The starting design was a 67-residue minibinder modelled against an endonuclease/exonuclease/phosphatase domain-containing protein from Bdelloidea.

Starting design: MKEFQIAHISPDENTETGVELDPEGKPLAIIKIKDGKPYINIIDKEDFKIHEVLSFKEFVEYLRAAQ

Target: MDTWEMAMATLNTLICLQVVIHDKILYVANYHIPCFYQIPDLMRIHSSVVKDLMFELAAGHNFILTGGFNIKPMEICYRILTEKVSDVNLLPESNIYEISYRSNTDHILKSVYREKNGVEPVYTNYRDVPKSPHFCATLDYIFFEGHLTVEKVLELPDQPMSESYRDETHPSDHLLIATSFRLL

Folding the sequences together gives this model.
């Protein structure tokens, strides 16, 4: 199965809402990229395609894309989302599909934590449980584009307080992330 | 100028939530996915609608159709 076949079989769903605030259109979307870290080309396909999809869905209006992306800030997929990457041949070909899609390297997202703090959080996901490798990294993001200003972000702890963040006060291994925006 | 808040928390499973908040922190919409289907809990129904719900296969088709 080639990597495009794997991508096309993904069941995860993006939902996009259109919000009208004082006669201005804003799109707010949520998507989860499955954890394909052992298949880098599959992660690159998802990252590139969802980025370009958001620009198309928003049709020139402001937009916000949030979710668990299963990419770390130092990885190439983060750069695909947030920087102009000069190599347009980052994606594999398919033996099965006639893929006409090409990444638009002019499409660049901003991250609320990076905009406000100059850096992504130290982690948003922490796992240290029996029979699983220790894990502590940023995997969750609020991305945006358009005439939006990041006013505040929810400041996050910089070290875990327990073996796993899933406890009575933390119902997920992921931290809550949050921002306030001002719409210009 | 309009202020508003966005919050997100990823569950351990394949279920994700998205939240849109008003400037006072009151939820306007909460997006949940259960059994592969979106459920939307709407607190304030003014000024929003579902634009699209797409799987990855549909991302590619959407982009192709826009060319």
């Amino acid at each position: 199965m080639d990597t495009w076949e794997m991508a096309m079989a993904t069941l995860n769903t993006l939902i996009c809402l259109q919000v009208v605030i004082h006669d201005k259109i804003l799109y707010v979307a949520n998507y989860h990229i499955p954890c394909f870290y052992q298949i880098p080309d599959l992660m690159r396909i998802h990252s590139s395609v969802v980025k370009d999809l958001m620009f198309e869905l928003a049709a020139g209006h402001n937009f916000i894309l949030t979710g668990g992306f299963n990419i770390k800030p130092m990885e190439i997929c983060y750069r695909i989302l947030t920087e102009k990457v000069s190599d347009v041949n980052l994606l594999p070909e398919s033996n099965i599909y006639e893929i006409s899609y090409r990444s638009n390297t002019d499409h660049i997202l901003k991250s609320v934590y990076r905009e406000k703090n100059g850096v992504e959080p130290v982690y948003t996901n922490y796992r240290d449980v029996p029979k699983s490798p220790h894990f502590c990294a940023t995997l969750d993001y609020i991305f945006f584009e358009g005439h939006l200003t990041v006013e505040k972000v929810l400041e996050l702890p910089d070290q875990p307080m327990s073996e796993s963040y899933r406890d009575e006060t933390h119902p997920s291994d992921h931290l809550l992330i949050a921002t306030s925006f001002r719409l210009l | 100028m309009k202020e508003f808040q966005i919050a997100h928390i990823s569950p351990d499973e394949n279920t994700e939530t998205g939240v849109e908040l008003d400037p006072e922190g009151k939820p306007l919409a909460i997006i949940k996915i259960k059994d592969g289907k979106p459920y939307i809990n709407i607190i304030d129904k003014e000024d929003f609608k579902i634009h699209e719900v797409l799987s990855f296969k549909e991302f590619v088709e959407y982009l192709r159709a826009a060319q």

The binder's first strand paired with the target's C-terminal strand, setting binder F4 and I6 among hydrophobic side chains. Its fifth strand ran along target L14 to Q18, and its helix laid F56, F59, Y62 and L63 against the target's helices. All structures and binding outcomes here were predicted, and none was measured. Each candidate was made from the best design so far, called the parent, and compared with it.

The first candidate was P11A/D47N/F48N. Binder P11 had grazed target S172 and H174, D47 had shared a backbone hydrogen bond with target V20, and F48 had rested on target L17 and V19. Computed binding went up, and this became the parent. A11 stayed peripheral, N47 lay against target V20, and N48 touched target V19 while hydrogen bonding to the V20 backbone. Removing a proline may have relaxed the first strand, but no substitution could be credited alone.

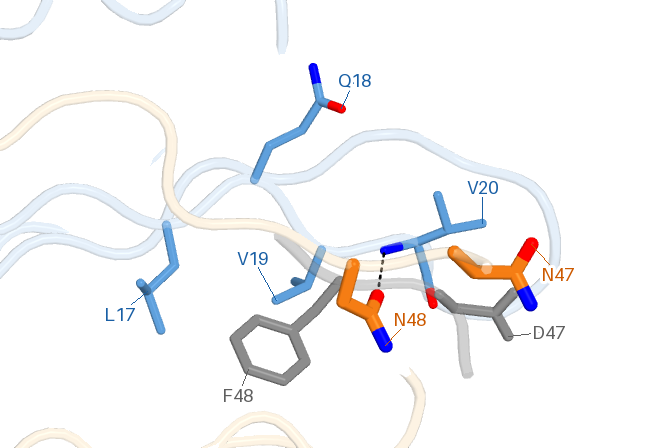
F48N and D47N beside target L17, Q18, V19 and V20, with old side chains gray, new ones orange and target residues blue. Here and below, any dashes link polar atoms that lie close in one sampled model; the description keeps to bonds found in a majority of the models.

In I6L/T15H/T17Y, binder I6 had nestled among target V28, I64, I142 and F181, T15 had brushed target N30, and T17 had hydrogen bonded to N30 and touched target T66. Predicted affinity hardly moved, so the parent stayed. L6 kept the backbone pairing and met target I64, T66 and I142, while H15 and Y17 made little contact. Leucine probably filled enough of the same hydrophobic space.

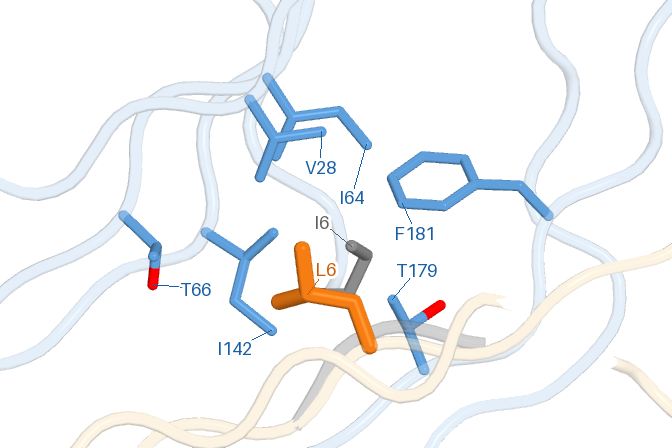
I6L among target V28, I64, T66, I142 and F181.

K2D reversed the charge of a lysine that lay against target H22 and L183, close to target K24. The substitution was predicted to be harmless but was not carried forward. D2 kept both contacts and the backbone bond to L183. The like-charge pairing disappeared, apparently having cost little at this end of the strand.

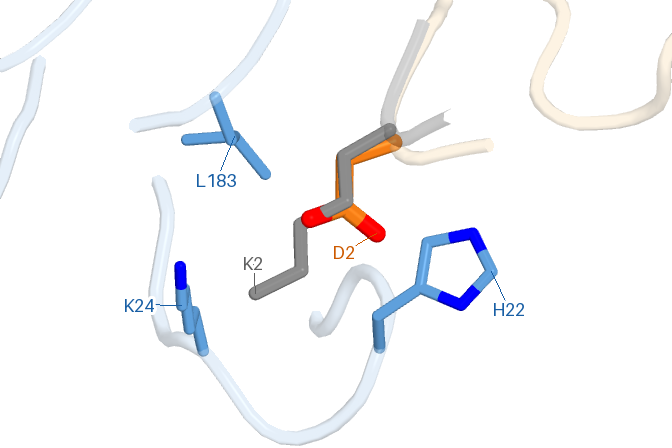
K2D near target H22, K24 and L183.

F4R replaced a ring surrounded by target I21, L26, I64, L148, F181 and L183. Computed binding went down sharply, and the parent was kept. R4 only skimmed L183, the binder shifted, and the backbone bonds to target F181 and L183 were lost. This hydrophobic pocket likely could not accommodate a charged group, loosening the end of the strand.

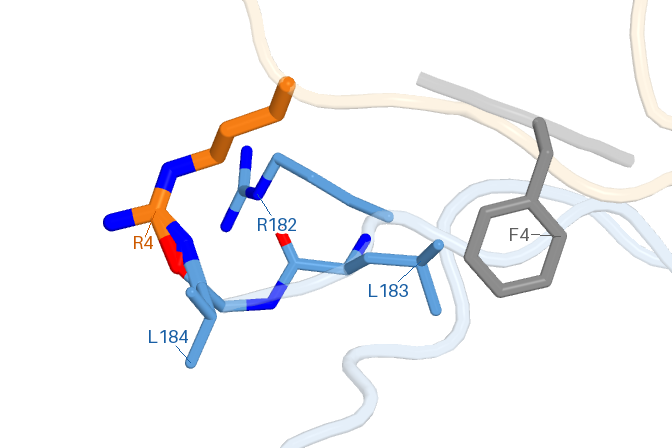
F4R near target R182, L183 and L184, with the old binder laid onto the new pose.

S10M/N48F changed a serine that hydrogen bonded to target D140 and touched target H174, and restored phenylalanine where binder N48 had met target V19 and V20. Predicted affinity increased, and both substitutions were carried forward. M10 gave up the D140 bond but lay against target H32, G68 and H174, while F48 rested on V19 and binder N47 gained a backbone bond to V20. Added nonpolar contact plausibly outweighed the lost hydrogen bonds, though each substitution's share was unclear.

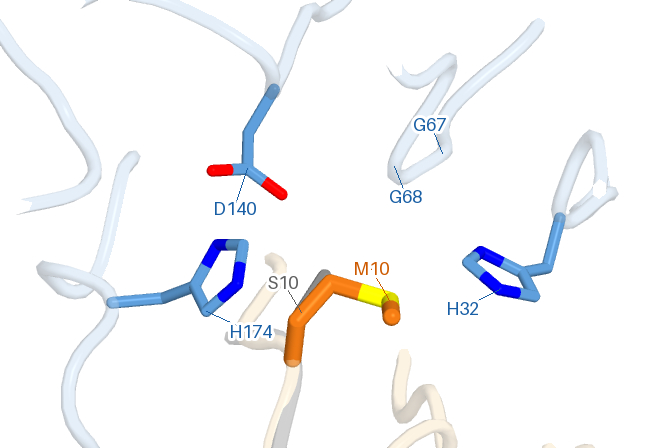
S10M among target H32, G67, G68, D140 and H174.

N47G removed the side chain from the binder loop residue whose backbone bonded to target V20. It was predicted to be harmful and was dropped. G47 made the same bond, so the contacts did not explain the loss; glycine may have made the loop too flexible.

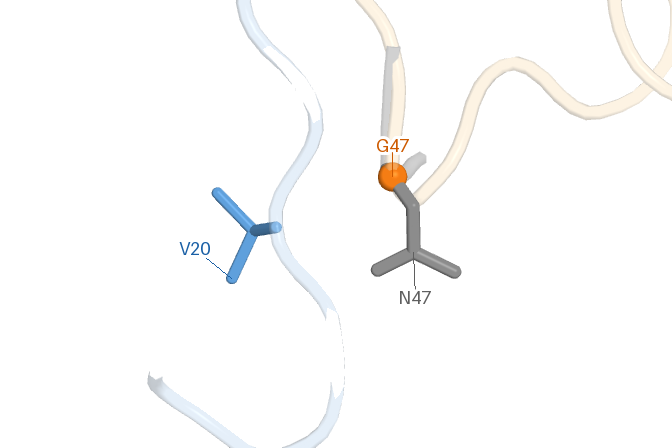
N47G beside target V20.

M10F put a ring where methionine had fitted against target H32, G68 and H174. Computed binding went down, and methionine stayed. F10 still reached H32 and H174 but no longer G68, suggesting that a flexible chain followed this surface better than a rigid ring.

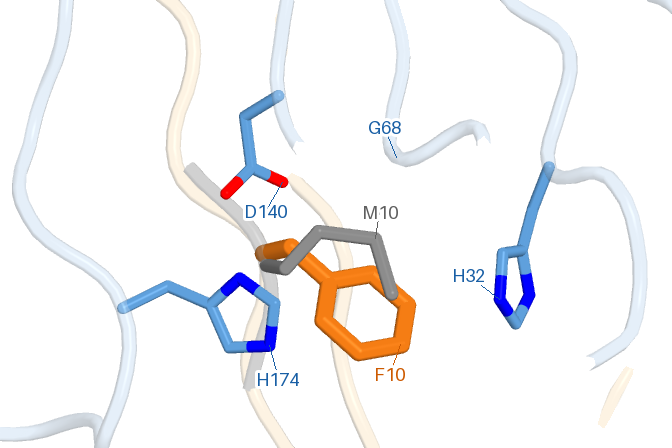
M10F among target H32, G68, D140 and H174.

I40W/L63M altered binder I40, which touched target I15, and L63, which sat against target D52, L53, E56 and Y101. With predicted affinity about level, the parent was retained. W40 found no lasting partner, whereas M63 kept leucine's contacts. Methionine seemed an adequate substitute, and new contacts from binder I42 and F48 to target L17 may have offset the loss at I15.

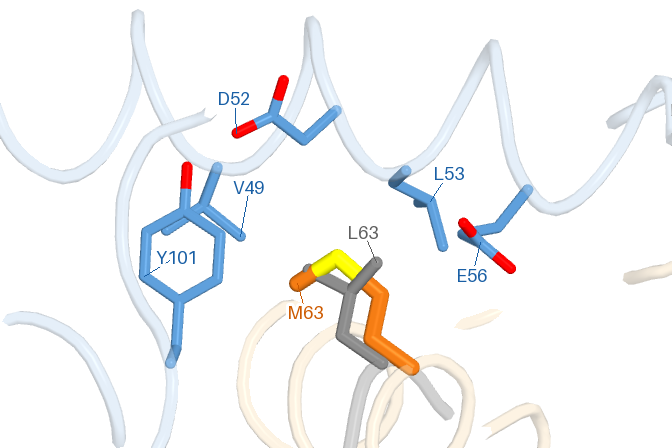
L63M against target V49, D52, L53, E56 and Y101.

F48D/L63K placed charges at that same helix position and where binder F48 covered target V19. Predicted affinity decreased greatly, and neither substitution was kept. K63 formed a salt bridge with target E56 but left D52 and L53. D48 only grazed target Q18 and V20, and the neighbouring backbone pairing was partly lost and partly rearranged. Charge probably suited one or both hydrophobic sites poorly, and the salt bridge did not compensate.

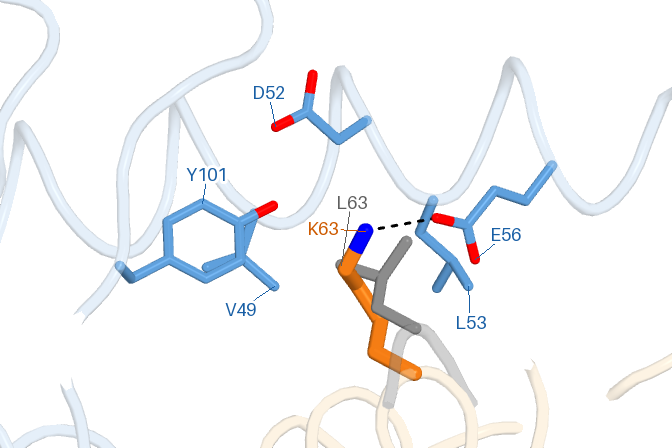
L63K against target V49, D52, L53, E56 and Y101.

L54S shortened a fifth-strand leucine that touched target L53 and paired with the backbone of target L14. This was predicted to be very harmful, so the parent stood. S54 lost both interactions, making a backbone hydrogen bond to target T13 instead, and binder H51 came away from target L17 and L57. The leucine likely anchored this strand against the target helix.

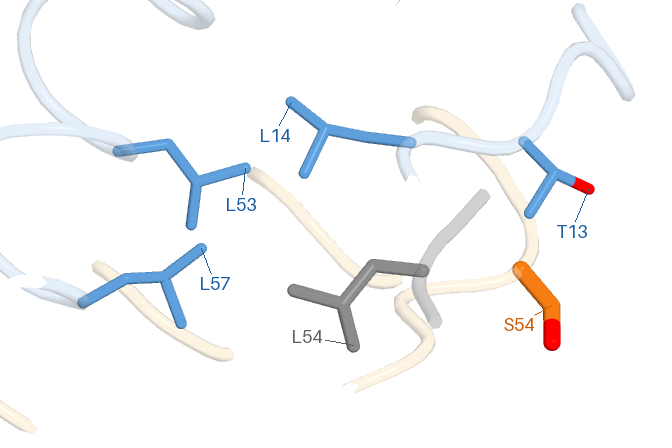
L54S near target T13, L14, L53 and L57.

H8N exchanged a first-strand histidine lying against target T66, G67 and I177. Computed binding was essentially unchanged, and histidine remained. N8 preserved those contacts and the backbone pairing, and added a hydrogen bond to the G67 backbone. The site appeared to accept either polar side chain, with no evident reward for the extra bond.

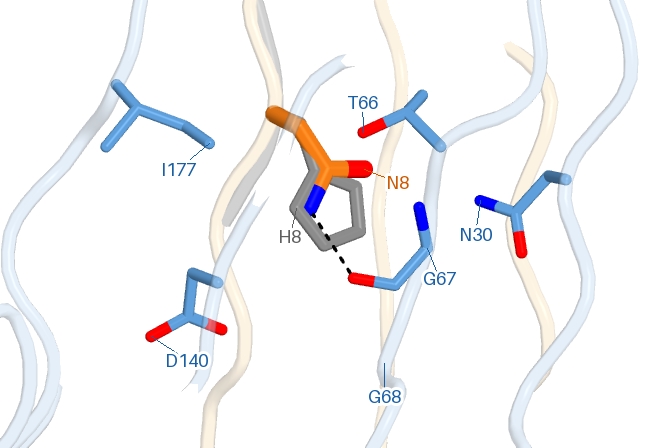
H8N among target N30, T66, G67, G68, D140 and I177.

F48Q changed only the binder ring resting on target V19. Predicted affinity decreased, and the candidate was set aside. Q48 touched V19 and hydrogen bonded to the target V20 backbone, much as asparagine had. That bond seemed a poor trade for a hydrophobic ring, which suggested that the first candidate had gained despite F48N.

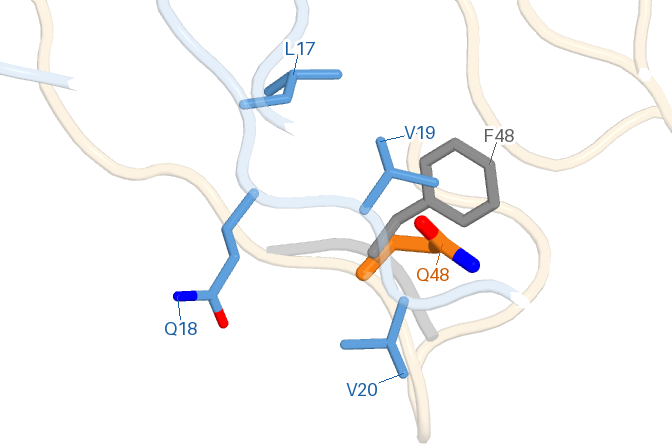
F48Q beside target L17, Q18, V19 and V20.

T15K replaced a second-strand threonine that, in this parent, hydrogen bonded to target N30 and touched target H32. Computed binding went down steeply, and threonine was kept. K15 held no stable contact with the target. A long, charged chain probably could not reproduce threonine's close fit. Histidine had been tolerated here, but alongside other substitutions and in a parent where T15 was scarcely engaged.

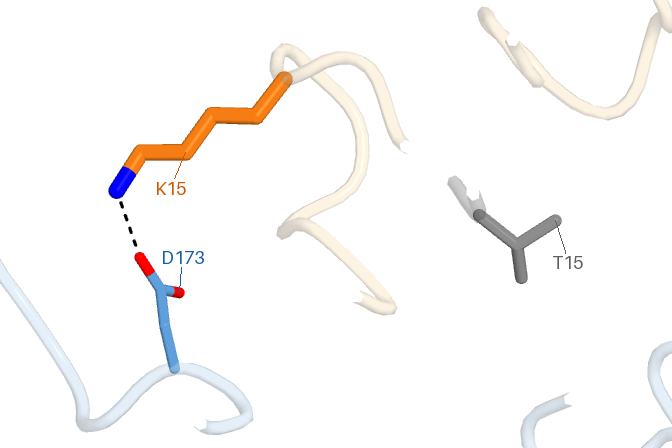
T15K with target D173, the old binder laid onto the new pose.

E16S changed the adjacent binder glutamate, which had only brushed target N30. The substitution was predicted to be helpful, and the candidate became the parent. S16 hydrogen bonded to N30 through both backbone and side chain. Binder I31 and I33 also gained interactions with N30, and binder E20 met target V28, although L63 lost target E56. The small serine likely let this part of the binder settle closer.

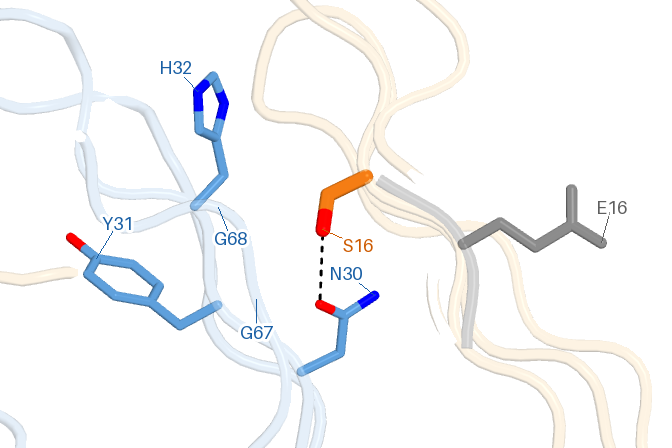
E16S near target N30, Y31, H32, G67 and G68, with the old binder laid onto the new pose.

H51M replaced a histidine that touched target C16, L17, Y27 and L57 and hydrogen bonded to the L57 backbone. Predicted affinity held steady, leaving the parent in place. M51 kept the backbone pairing with C16 and the contacts with C16, Y27 and L57, so filling this space seemed to matter more than histidine's hydrogen bond.

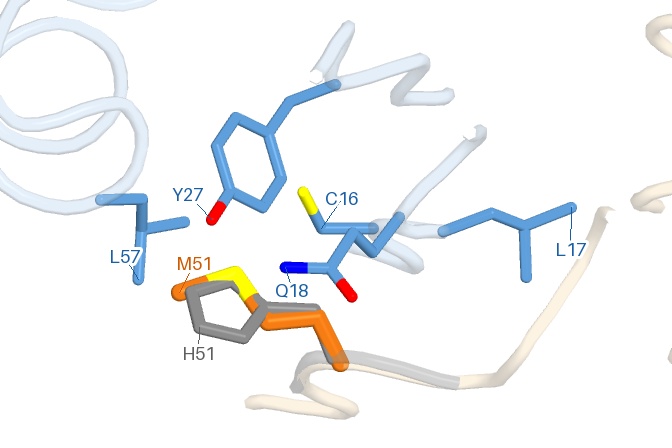
H51M among target C16, L17, Q18, Y27 and L57.

The best design overall was the E16S candidate, which differed from the start by S10M/P11A/E16S/D47N. Its computed binding was far above that of the starting design, and its interface was predicted with confidence.

Final design: MKEFQIAHIMADENTSTGVELDPEGKPLAIIKIKDGKPYINIIDKENFKIHEVLSFKEFVEYLRAAQ

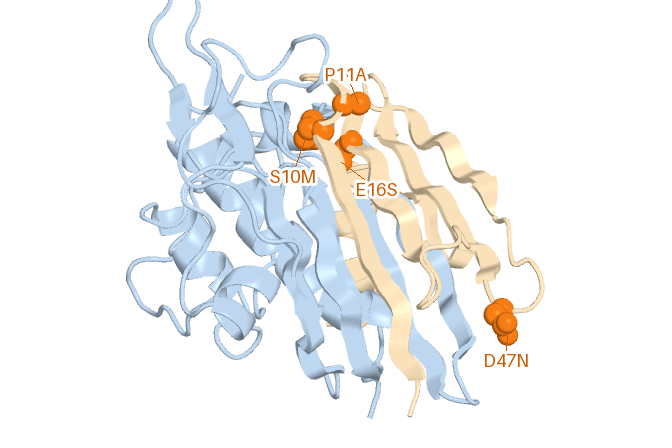
The final complex, with the target pale blue, the binder pale orange and side chains that differ from the start as orange spheres.

The predictions favored a binder that paired its backbone with both target strands and supported that pairing with hydrophobic side chains: F4 in the pocket around target I21, L26 and F181, F48 on target V19, and L54 against target L53. The binder helix presented F56, F59 and Y62, which were never varied, and L63, where methionine also appeared acceptable. Around target N30, H32 and H174, the preference was for flexible, nonpolar methionine at binder position 10 and small hydrogen-bonding residues at 15 and 16. Binder positions 2, 6, 8 and 51 tolerated the alternatives tried, each with its backbone pairing intact. The predictions argued against charged or polar replacements at the hydrophobic anchors, even when these added a hydrogen bond or salt bridge, and against phenylalanine at 10, long charged side chains at 15 and 16, and glycine at 47.